# Designing an antibody against an acidic surface of coenzyme F420H(2) oxidase

This site on coenzyme F420H(2) oxidase (FprA) from Methanobrevibacter arboriphilus mixes carboxylates with histidines, methionines and aromatic rings. A binder must cover the nonpolar groups while compensating the charged ones for the water they lose. All structures and binding effects described here, however reasonable, are computed rather than measured.

Target sequence: VTIVYDTMHYSTQKMAHEIAEGIMAEGYDVEMFFLHEDERSEIVKSILDSKAIAIGAPTINDEPYPSIGDLMYYLKGLRFERTGIKRKAVTFGSMGGKGGTPASLGKDLGEYGFDVVDTCEVYYVPDEEENKACFKLGQKLVEEAKKI

Starting antibody Fv: VH: QVQLVQSGAEVKKPGASVKVSCKASGYTFTHYYIHWVRQAPGQGLEWMGRINPSSGSTKYAPRLQDRVTMTRDTSTSTVYMELSSLRSEDTAVYYCARVSYYGSYFDYWGQGTTVTVSS VL: DVVMTQSPLSLPVTLGQPASISCKSSQSLVYSDGNTYLNWFQQRPGQSPRRLIYKVSNRDSGVPDRFSGSGSGTDFTLKISRVEAEDVGVYYCMQGTHFPYTFGQGTRLEIK

Folding the sequences together gives this model.
């Protein structure tokens, strides 16, 4: 099972790494993409080839993240609900204020045809317990993807 | 401790190819992008390209795009940079460097590999 | 390609005195996420480059606080408040906002 996820911040990157460690501890390969460095077409191709994804974004600002919005808009147009496979998803992020971006992304992914199995949101920088939670989130994602 | 250890110096003739290795240790190899930067004698730094070790996805500087290939082997935590059709102006020290996250901020560098192109 | 222009290219400084290096880009370095990916590197004689400053003003771990970065948009500055003998080397600015990534020409810092 190939797992795909994205990150936009240092704190979100840390969470992405812990999720990936959880996936790899279960013996599965991970393809990791950073939106600032990787082409959207490569990211989307990896998602299409996967049964499970993780999408991360920060929740500490009230302003839109154009790069994540661009990816989410593209995913909406692909109509994953037509594939007959309900891919598993998790969302994650860090916050410095109100929070709620992981839940909002999760709602959108659900509308796009993904089964969003969990979310994870941390305050500013993940502590040791929050790192463990992200690790377990990766394990849970794989466990759910195996049910497909 | 994070380490990037590169292969040894190479002497090549014009028109040949060179393949430089960069072995990573002390961290999860697939978590961080590896970039290649070169420095001609007495000159500044030139960015050559980078590889995403988790996917194998690459981006190359446009001036080198036709001659450079980057690959990786996740089982050995090693990145390779191959430069073909070598010219005398390709004589340089070649560095691999890890990016911690944000747009080409290189937190750890390899020791450098001297490639000399002479007839 | 974004051109990164450093000045001065050679900077002789008396020990204990301040030093200032300018870096100007041909385009704004503000990325769509609001971050500015302007970095500074130090290369001591005979060594690999090492990072000093990332995202304009953030010092890397282990970098003395006499180093500081500032600037915005297209104009950036690296300052050393009191130059020490170990600061001899070449300093490069680099942008990571626009593909392909590019470096300044380098500024050689020397002790008078």
């Amino acid at each position: 099972v190939t797992i795909v996820y994205d990150t936009m911040h240092y704190s979100t990157q840390k969470m992405a790494h812990e999720i990936a460690e959880g996936i790899m501890a279960e013996g599965y390969d991970v393809e990791m993409f950073f939106l600032h460095e990787d082409e959207r077409s490569e990211i989307v191709k990896s998602i299409l080839d996967s049964k499970a994804i993780a999408i991360g974004a920060p929740t500490i600002n009230d302003e839109p993240y154009p790069s994540i919005g661009d990816l989410m808009y593209y995913l909406k147009g692909l109509r994953f609900e037509r594939t007959g496979i309900k891919r598993k998803a998790v969302t994650f992020g860090s916050m410095g204020g109100k929070g709620g971006t992981p839940a909002s992304l999760g709602k959108d992914l659900g509308e796009y045809g993904f089964d969003v199995v969990d979310t994870c949101e941390v305050y500013y920088v993940p502590d040791e317990e929050e790192n463990k939670a992200c690790f377990k989130l990766g394990q849970k994602l794989v466990e759910e993807a195996k049910k497909i | 401790q994070v380490q990037l250890v590169q292969s040894g110096a190479e002497v090549k003739k014009p028109g040949a190819s060179v393949k430089v290795s960069c072995k990573a240790s002390g961290y999860t190899f697939t978590h961080y992008y590896i970039h290649w930067v070169r420095q001609a004698p007495g000159q500044g730094l030139e960015w050559m390209g980078r590889i995403n070790p988790s996917s194998g996805s690459t981006k190359y500087a446009p001036r080198l795009q036709d001659r450079v290939t980057m690959t990786r082997d996740t089982s050995t935590s090693t990145v390779y940079m191959e430069l073909s059709s070598l010219r005398s102006e390709d004589t340089a020290v070649y560095y691999c460097a890890r990016v911690s996250y944000y747009g080409s901020y290189f937190d750890y560098w390899g020791q450098g590999t001297t490639v000399t192109v002479s007839s | 390609d974004v051109v990164m222009t450093q000045s001065p290219l050679s900077l002789p400084v008396t020990l204990g005195q301040p030093a200032s290096i300018s870096c100007k880009s041909s385009q704004s370095l503000v990325y769509s996420d609001g971050n500015t990916y302007l970095n500074w590197f130090q290369q001591r004689p005979g060594q690999s480059p090492r990072r000093l400053i990332y995202k304009v003003s953030n010092r890397d771990s282990g970098v003395p606080d006499r180093f500081s970065g500032s600037g915005s948009g297209t104009d950036f500055t690296l300052k050393i408040s009191r130059v020490e003998a170990e600061d001899v080397g070449v300093y490069y600015c680099m942008q990571g906002t626009h593909f392909p990534y590019t470096f300044g020409q380098g500024t050689r810092l020397e002790i008078k």

Residues are numbered sequentially along each chain. Initially, heavy-chain CDR-H1 meets target H17 and E21, CDR-H2 follows the target from E31 to E42, and CDR-H3 reaches target H9, Y10 and Q13. Light-chain CDR-L1 rests against target H36.

## 1. Heavy-chain V99→L, S104→T and Y105→P

These CDR-H3 mutations are predicted to weaken binding, with some doubt. None of the original residues holds a stable contact, and heavy-chain T104 only grazes target M8. Heavy-chain S100 loses its backbone hydrogen bond to target Q13, suggesting an altered loop shape.

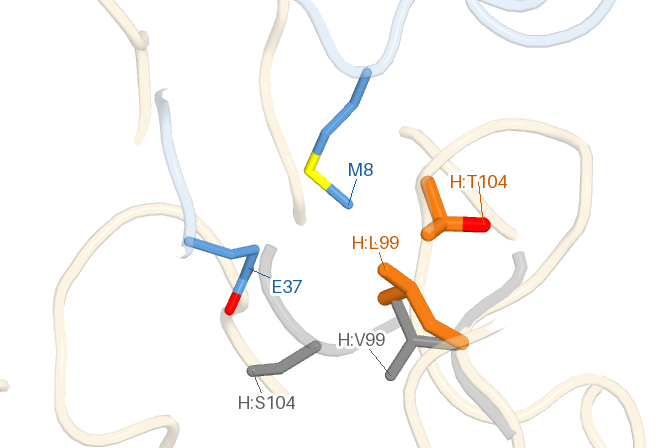
Heavy-chain V99→L and S104→T near target M8 and E37, with old side chains gray, new ones orange and target residues blue. Only one of the repeated predictions is pictured each time, with dashes for its possible hydrogen bonds; only those that persist from model to model count as bonds in the text.

## 2. Light-chain R59→L

This CDR-L2 mutation is tentatively expected to reduce affinity. Neither side chain engages the target, and heavy-chain Y102 and Y105 actually gain hydrogen bonds, so the contacts do not explain the result.

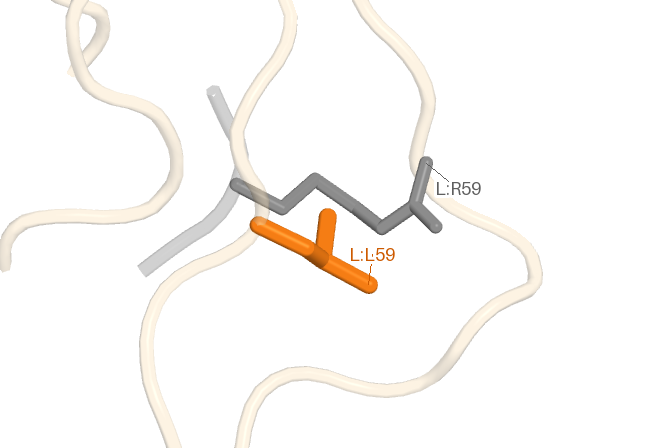
Light-chain R59→L, with no target residue close enough to draw.

## 3. Heavy-chain R50→N and K59→Y, light-chain Y37→K

Together these mutations are predicted to weaken binding greatly. In CDR-H2, heavy-chain R50 originally forms salt bridges with target E37 and D38, and heavy-chain K59 with target E39; light-chain Y37 merely brushes target H36. The mutant cannot be placed reliably on the target. Removing two positive charges from beside an acidic loop is the likely cause, although no mutation is isolated.

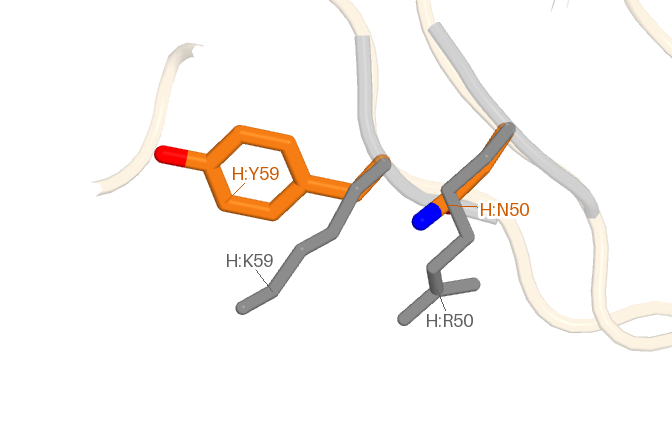
Heavy-chain R50→N and K59→Y, with the old binder overlaid on the new pose and no target residue close enough to draw.

## 4. Heavy-chain V99→G, S100→Y and Y105→G

This combination is expected to reduce affinity sharply. Of the three original residues, only heavy-chain S100 engages the target, through its backbone, and the mutant has no dependable binding geometry. Two glycines at once may make CDR-H3 too flexible. The starting antibody remains the best design so far.

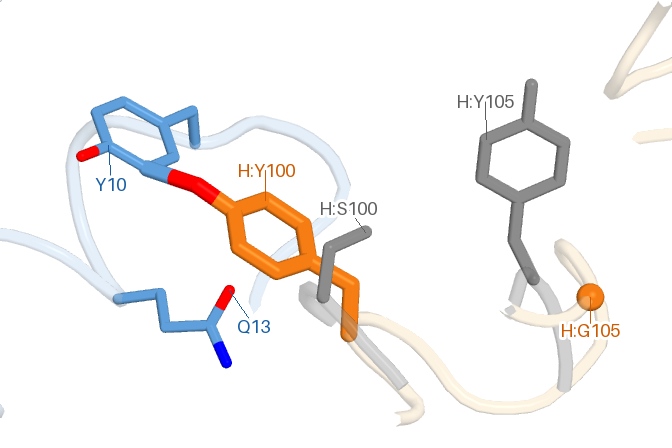
Heavy-chain S100→Y and Y105→G near target Y10 and Q13.

## 5. Heavy-chain Y102→W, light-chain D33→Y

The pair is predicted to strengthen binding, and both mutations are carried forward. Heavy-chain Y102 lies against target H9, whereas the larger tryptophan covers target F34, H36 and E37. Light-chain position 33 leaves target H36, and its new tyrosine settles among target M8, I60 and Y65, hydrogen-bonding to target D6. Either ring could contribute by burying more nonpolar surface.

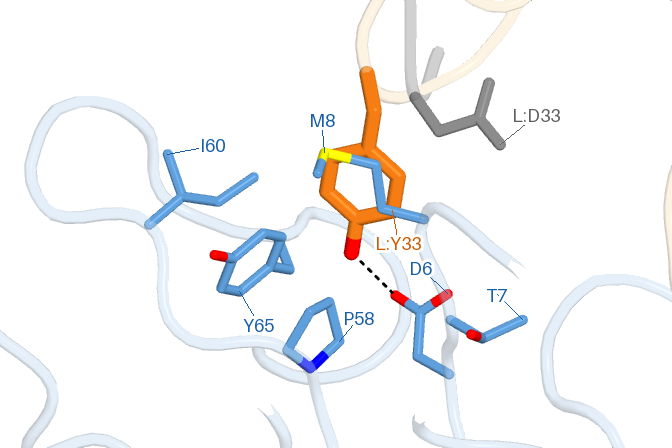
Light-chain D33→Y near target D6, M8, I60 and Y65, with the old binder overlaid on the new pose.

## 6. Heavy-chain Y105→G, light-chain Y33→D

Relative to mutant 5, these mutations are expected to reduce affinity. Glycine removes the hydrogen bond that heavy-chain Y105 makes to target E37 in that design, and the light-chain aspartate retains only target M8. Heavy-chain Y33 and S100 also lose contacts with target F34 and Q13, respectively, so the cost may be distributed.

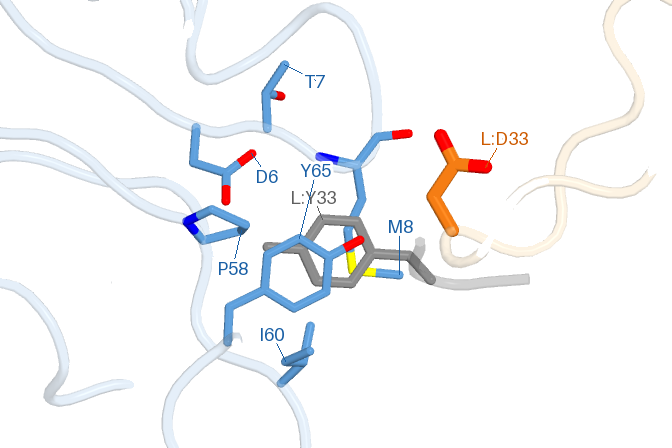
Light-chain Y33→D near target D6, M8, I60 and Y65.

## 7. Light-chain Y33→D and F99→R

Stronger binding is predicted for this mutant, which becomes the best design so far. In CDR-L3, light-chain F99 has no lasting contact, but arginine forms a salt bridge with target E37 and a hydrogen bond to the backbone of target H36. Light-chain D33 only skims target M8 and Y65. The added charge pair plausibly outweighs the lost tyrosine contacts.

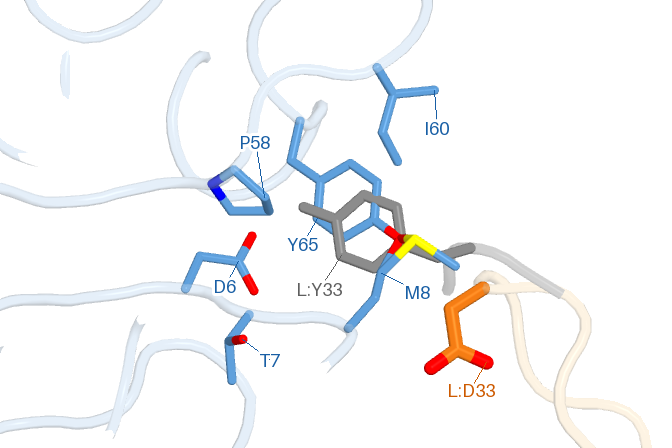
Light-chain Y33→D beside target D6, M8, I60 and Y65.

## 8. Heavy-chain S100→Y, light-chain N35→K

Against mutant 7, these mutations are predicted to weaken binding. Heavy-chain Y100 keeps the backbone bond to target Q13 without adding a contact, while light-chain K35 lies more fully against target M8 than asparagine does. Heavy-chain Y101 gains contacts, but heavy-chain K59 loses its salt bridge to target E39, which may matter more.

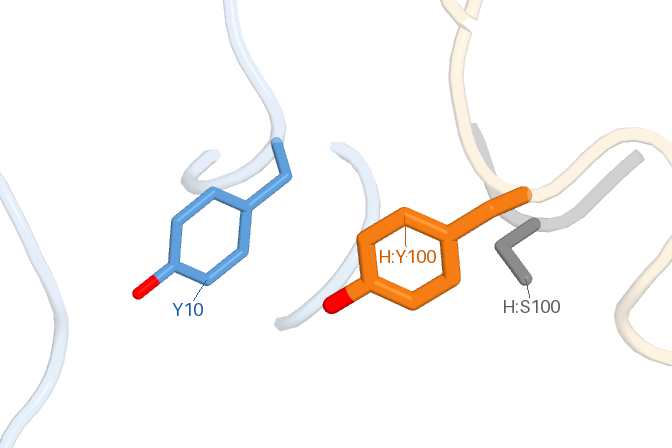
Heavy-chain S100→Y near target Y10.

## 9. Light-chain S32→T, D33→Y and K55→E

Predicted affinity is essentially unchanged, so mutant 7 stands. Light-chain Y33 hydrogen-bonds to target D6 and meets target M8, I60 and P66; light-chain T32 grazes target E63, and light-chain E55 stays unengaged. Contacts lost by heavy-chain Y33 and K59 may cancel the gains.

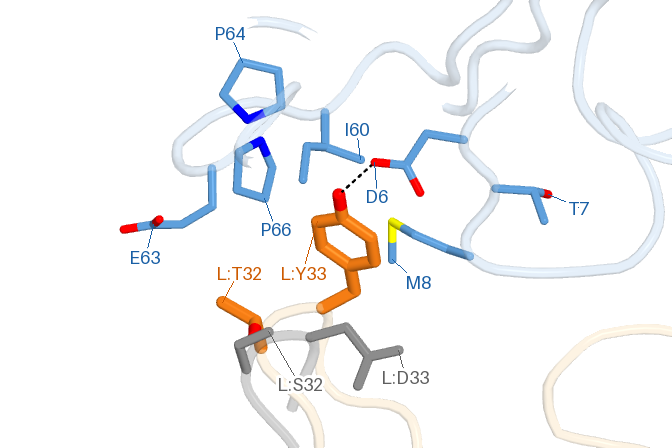
Light-chain D33→Y and S32→T near target D6, M8, I60, E63 and P66.

## 10. Heavy-chain K59→R and S100→Y, light-chain D33→Y

This set is expected to reduce affinity. Heavy-chain R59 preserves lysine's polar bonds but not its close fit against target E39, and heavy-chain Y100 again bonds only through its backbone. Light-chain Y33 covers target M8, I60, Y65 and P66. That gain perhaps fails to offset further losses, by heavy-chain Y33 at target F34 and heavy-chain S57 at target E42.

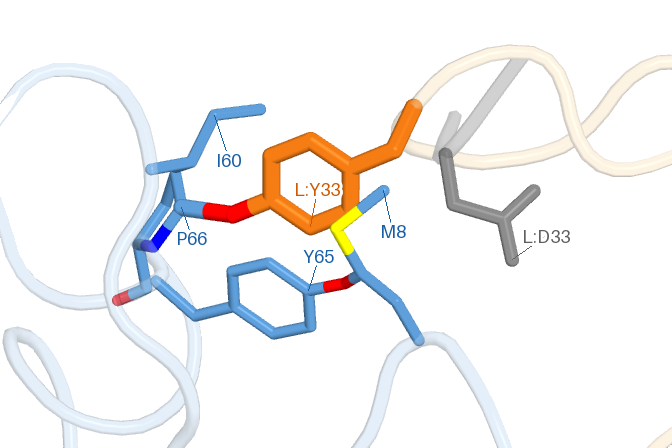
Light-chain D33→Y near target M8, I60, Y65 and P66.

## 11. Light-chain R59→L

Applied to mutant 7, this mutation leaves predicted binding about the same and is not kept. The position still makes no stable contact, and the extra contacts of heavy-chain W102 and light-chain R99 with target E37 bring no evident benefit.

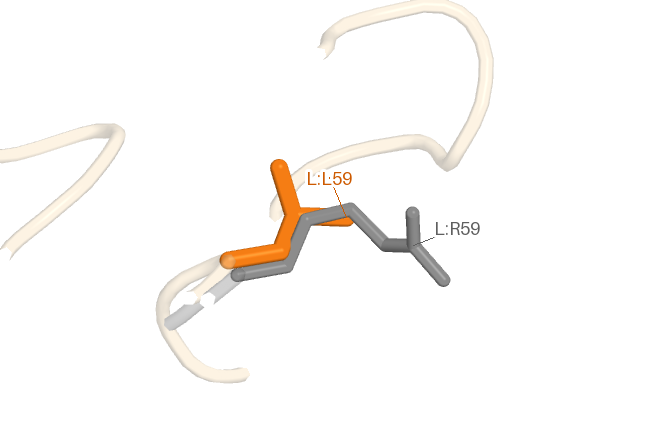
Light-chain R59→L, with no target residue near enough to show.

## 12. Heavy-chain S100→Y and Y105→G, light-chain D33→Y and N35→K

These four mutations are expected to enhance affinity, giving a new best design so far. Heavy-chain Y100 now leans on target Y10 and hydrogen-bonds to it, while keeping the bond to target Q13. Light-chain Y33 covers target M8, I60 and Y65, light-chain K35 brushes target M8 and H9, and heavy-chain W102 gains a hydrogen bond to target E37.

Heavy-chain G105 makes no stable contact but may let the loop accommodate the added rings. Each mutation also occurs in a less favorable mutant, so the benefit appears to depend on the combination.

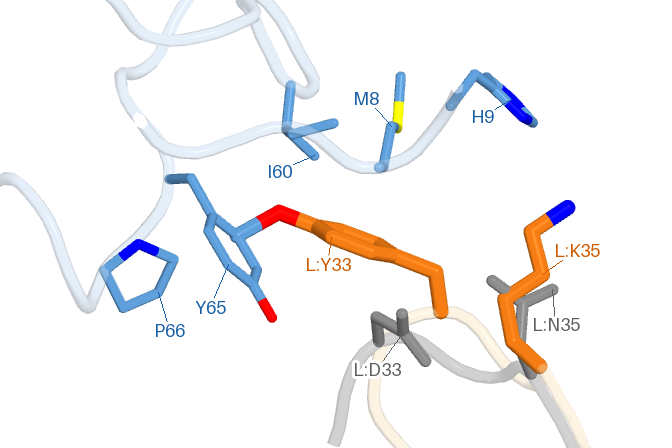
Light-chain D33→Y and N35→K near target M8, H9, I60, Y65 and P66.

## 13. Heavy-chain Y101→N

Compared with mutant 12, this mutation is predicted to weaken binding. Tyrosine spans target T7, H9 and Y10 and bonds to the backbone of target M8. Asparagine hydrogen-bonds to target Y10 and Q13 but gives up the wider coverage, which its polar bonds apparently cannot replace.

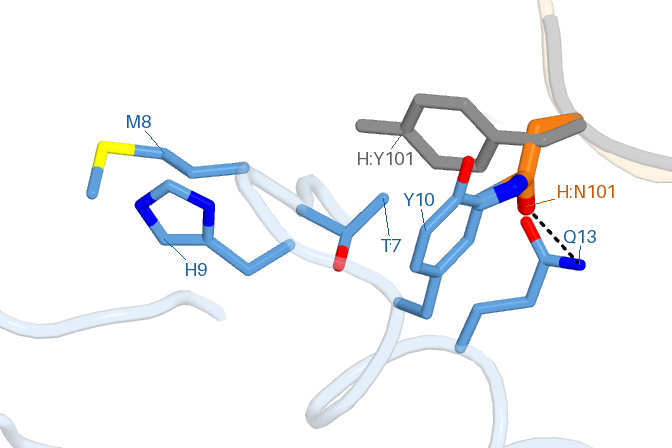
Heavy-chain Y101→N near target T7, M8, H9, Y10 and Q13.

## 14. Heavy-chain W102→R

A large reduction in affinity is expected from this mutation. Tryptophan covers target F34, H36 and E37, whereas the arginine mutant yields no trustworthy arrangement of the complex. Despite the nearby acids, this position seems to need an aromatic face more than a positive charge.

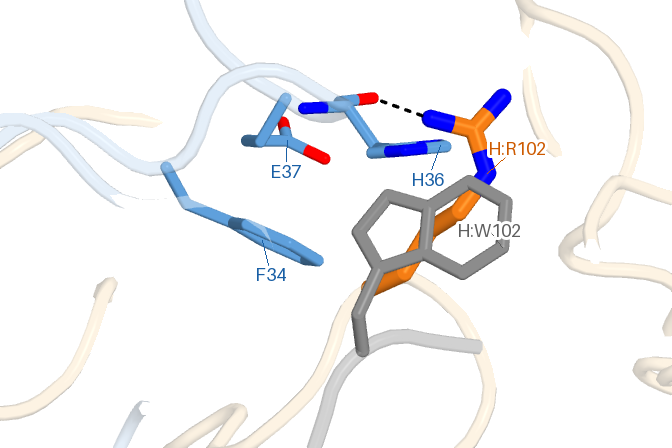
Heavy-chain W102→R near target F34, H36 and E37.

## 15. Heavy-chain V99→L, light-chain K55→E and R59→L

These mutations are expected to leave affinity much as it is, and none is retained. The original residues have no persistent target contacts, and among the replacements only light-chain E55 grazes target Y10, consistent with their peripheral positions.

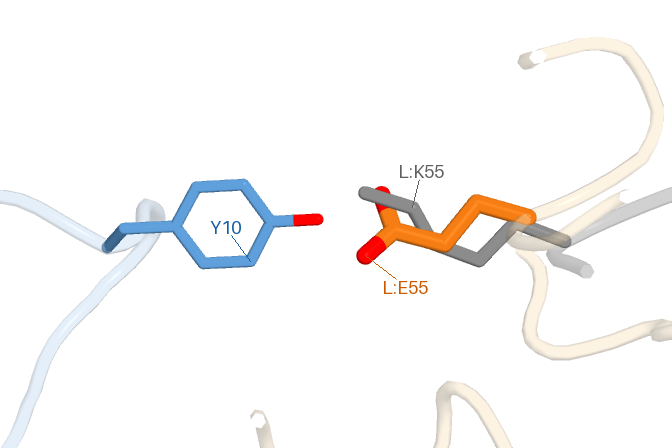
Light-chain K55→E near target Y10.

## The final design and what the site favors

Mutant 12 is the best overall, carrying heavy-chain S100→Y, Y102→W and Y105→G with light-chain D33→Y, N35→K and F99→R. It is predicted to bind far more strongly than the starting antibody, with moderate confidence in the modelled interface.

Final sequence: VH: QVQLVQSGAEVKKPGASVKVSCKASGYTFTHYYIHWVRQAPGQGLEWMGRINPSSGSTKYAPRLQDRVTMTRDTSTSTVYMELSSLRSEDTAVYYCARVYYWGSGFDYWGQGTTVTVSS VL: DVVMTQSPLSLPVTLGQPASISCKSSQSLVYSYGKTYLNWFQQRPGQSPRRLIYKVSNRDSGVPDRFSGSGSGTDFTLKISRVEAEDVGVYYCMQGTHRPYTFGQGTRLEIK

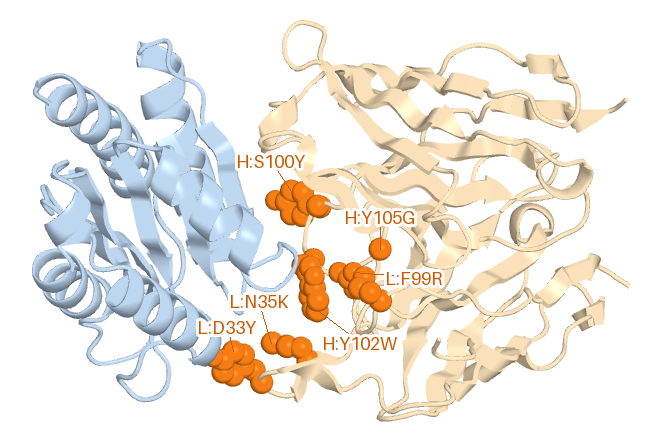
The final complex, with the target pale blue, the binder pale orange and side chains that differ from the start as orange spheres.

The predictions favor positive side chains at heavy-chain 50 and 59 and light-chain 99, facing target E37, D38 and E39. Around them, heavy-chain T28, H31, Y33, N52, S54 and S57 supply hydrogen bonds, though none is tested by mutation. Aromatic residues are favored at heavy-chain 101, along target T7 to Y10, and at heavy-chain 102, over target F34 and H36. Tyrosines at heavy-chain 100 and light-chain 33 reach target Y10 and the target M8, I60 and Y65 patch, respectively, but are favored only in certain combinations.

The predictions argue against stripping positive charge from CDR-H2, trading the central CDR-H3 rings for polar or charged groups, and adding local contacts at the expense of the existing polar network.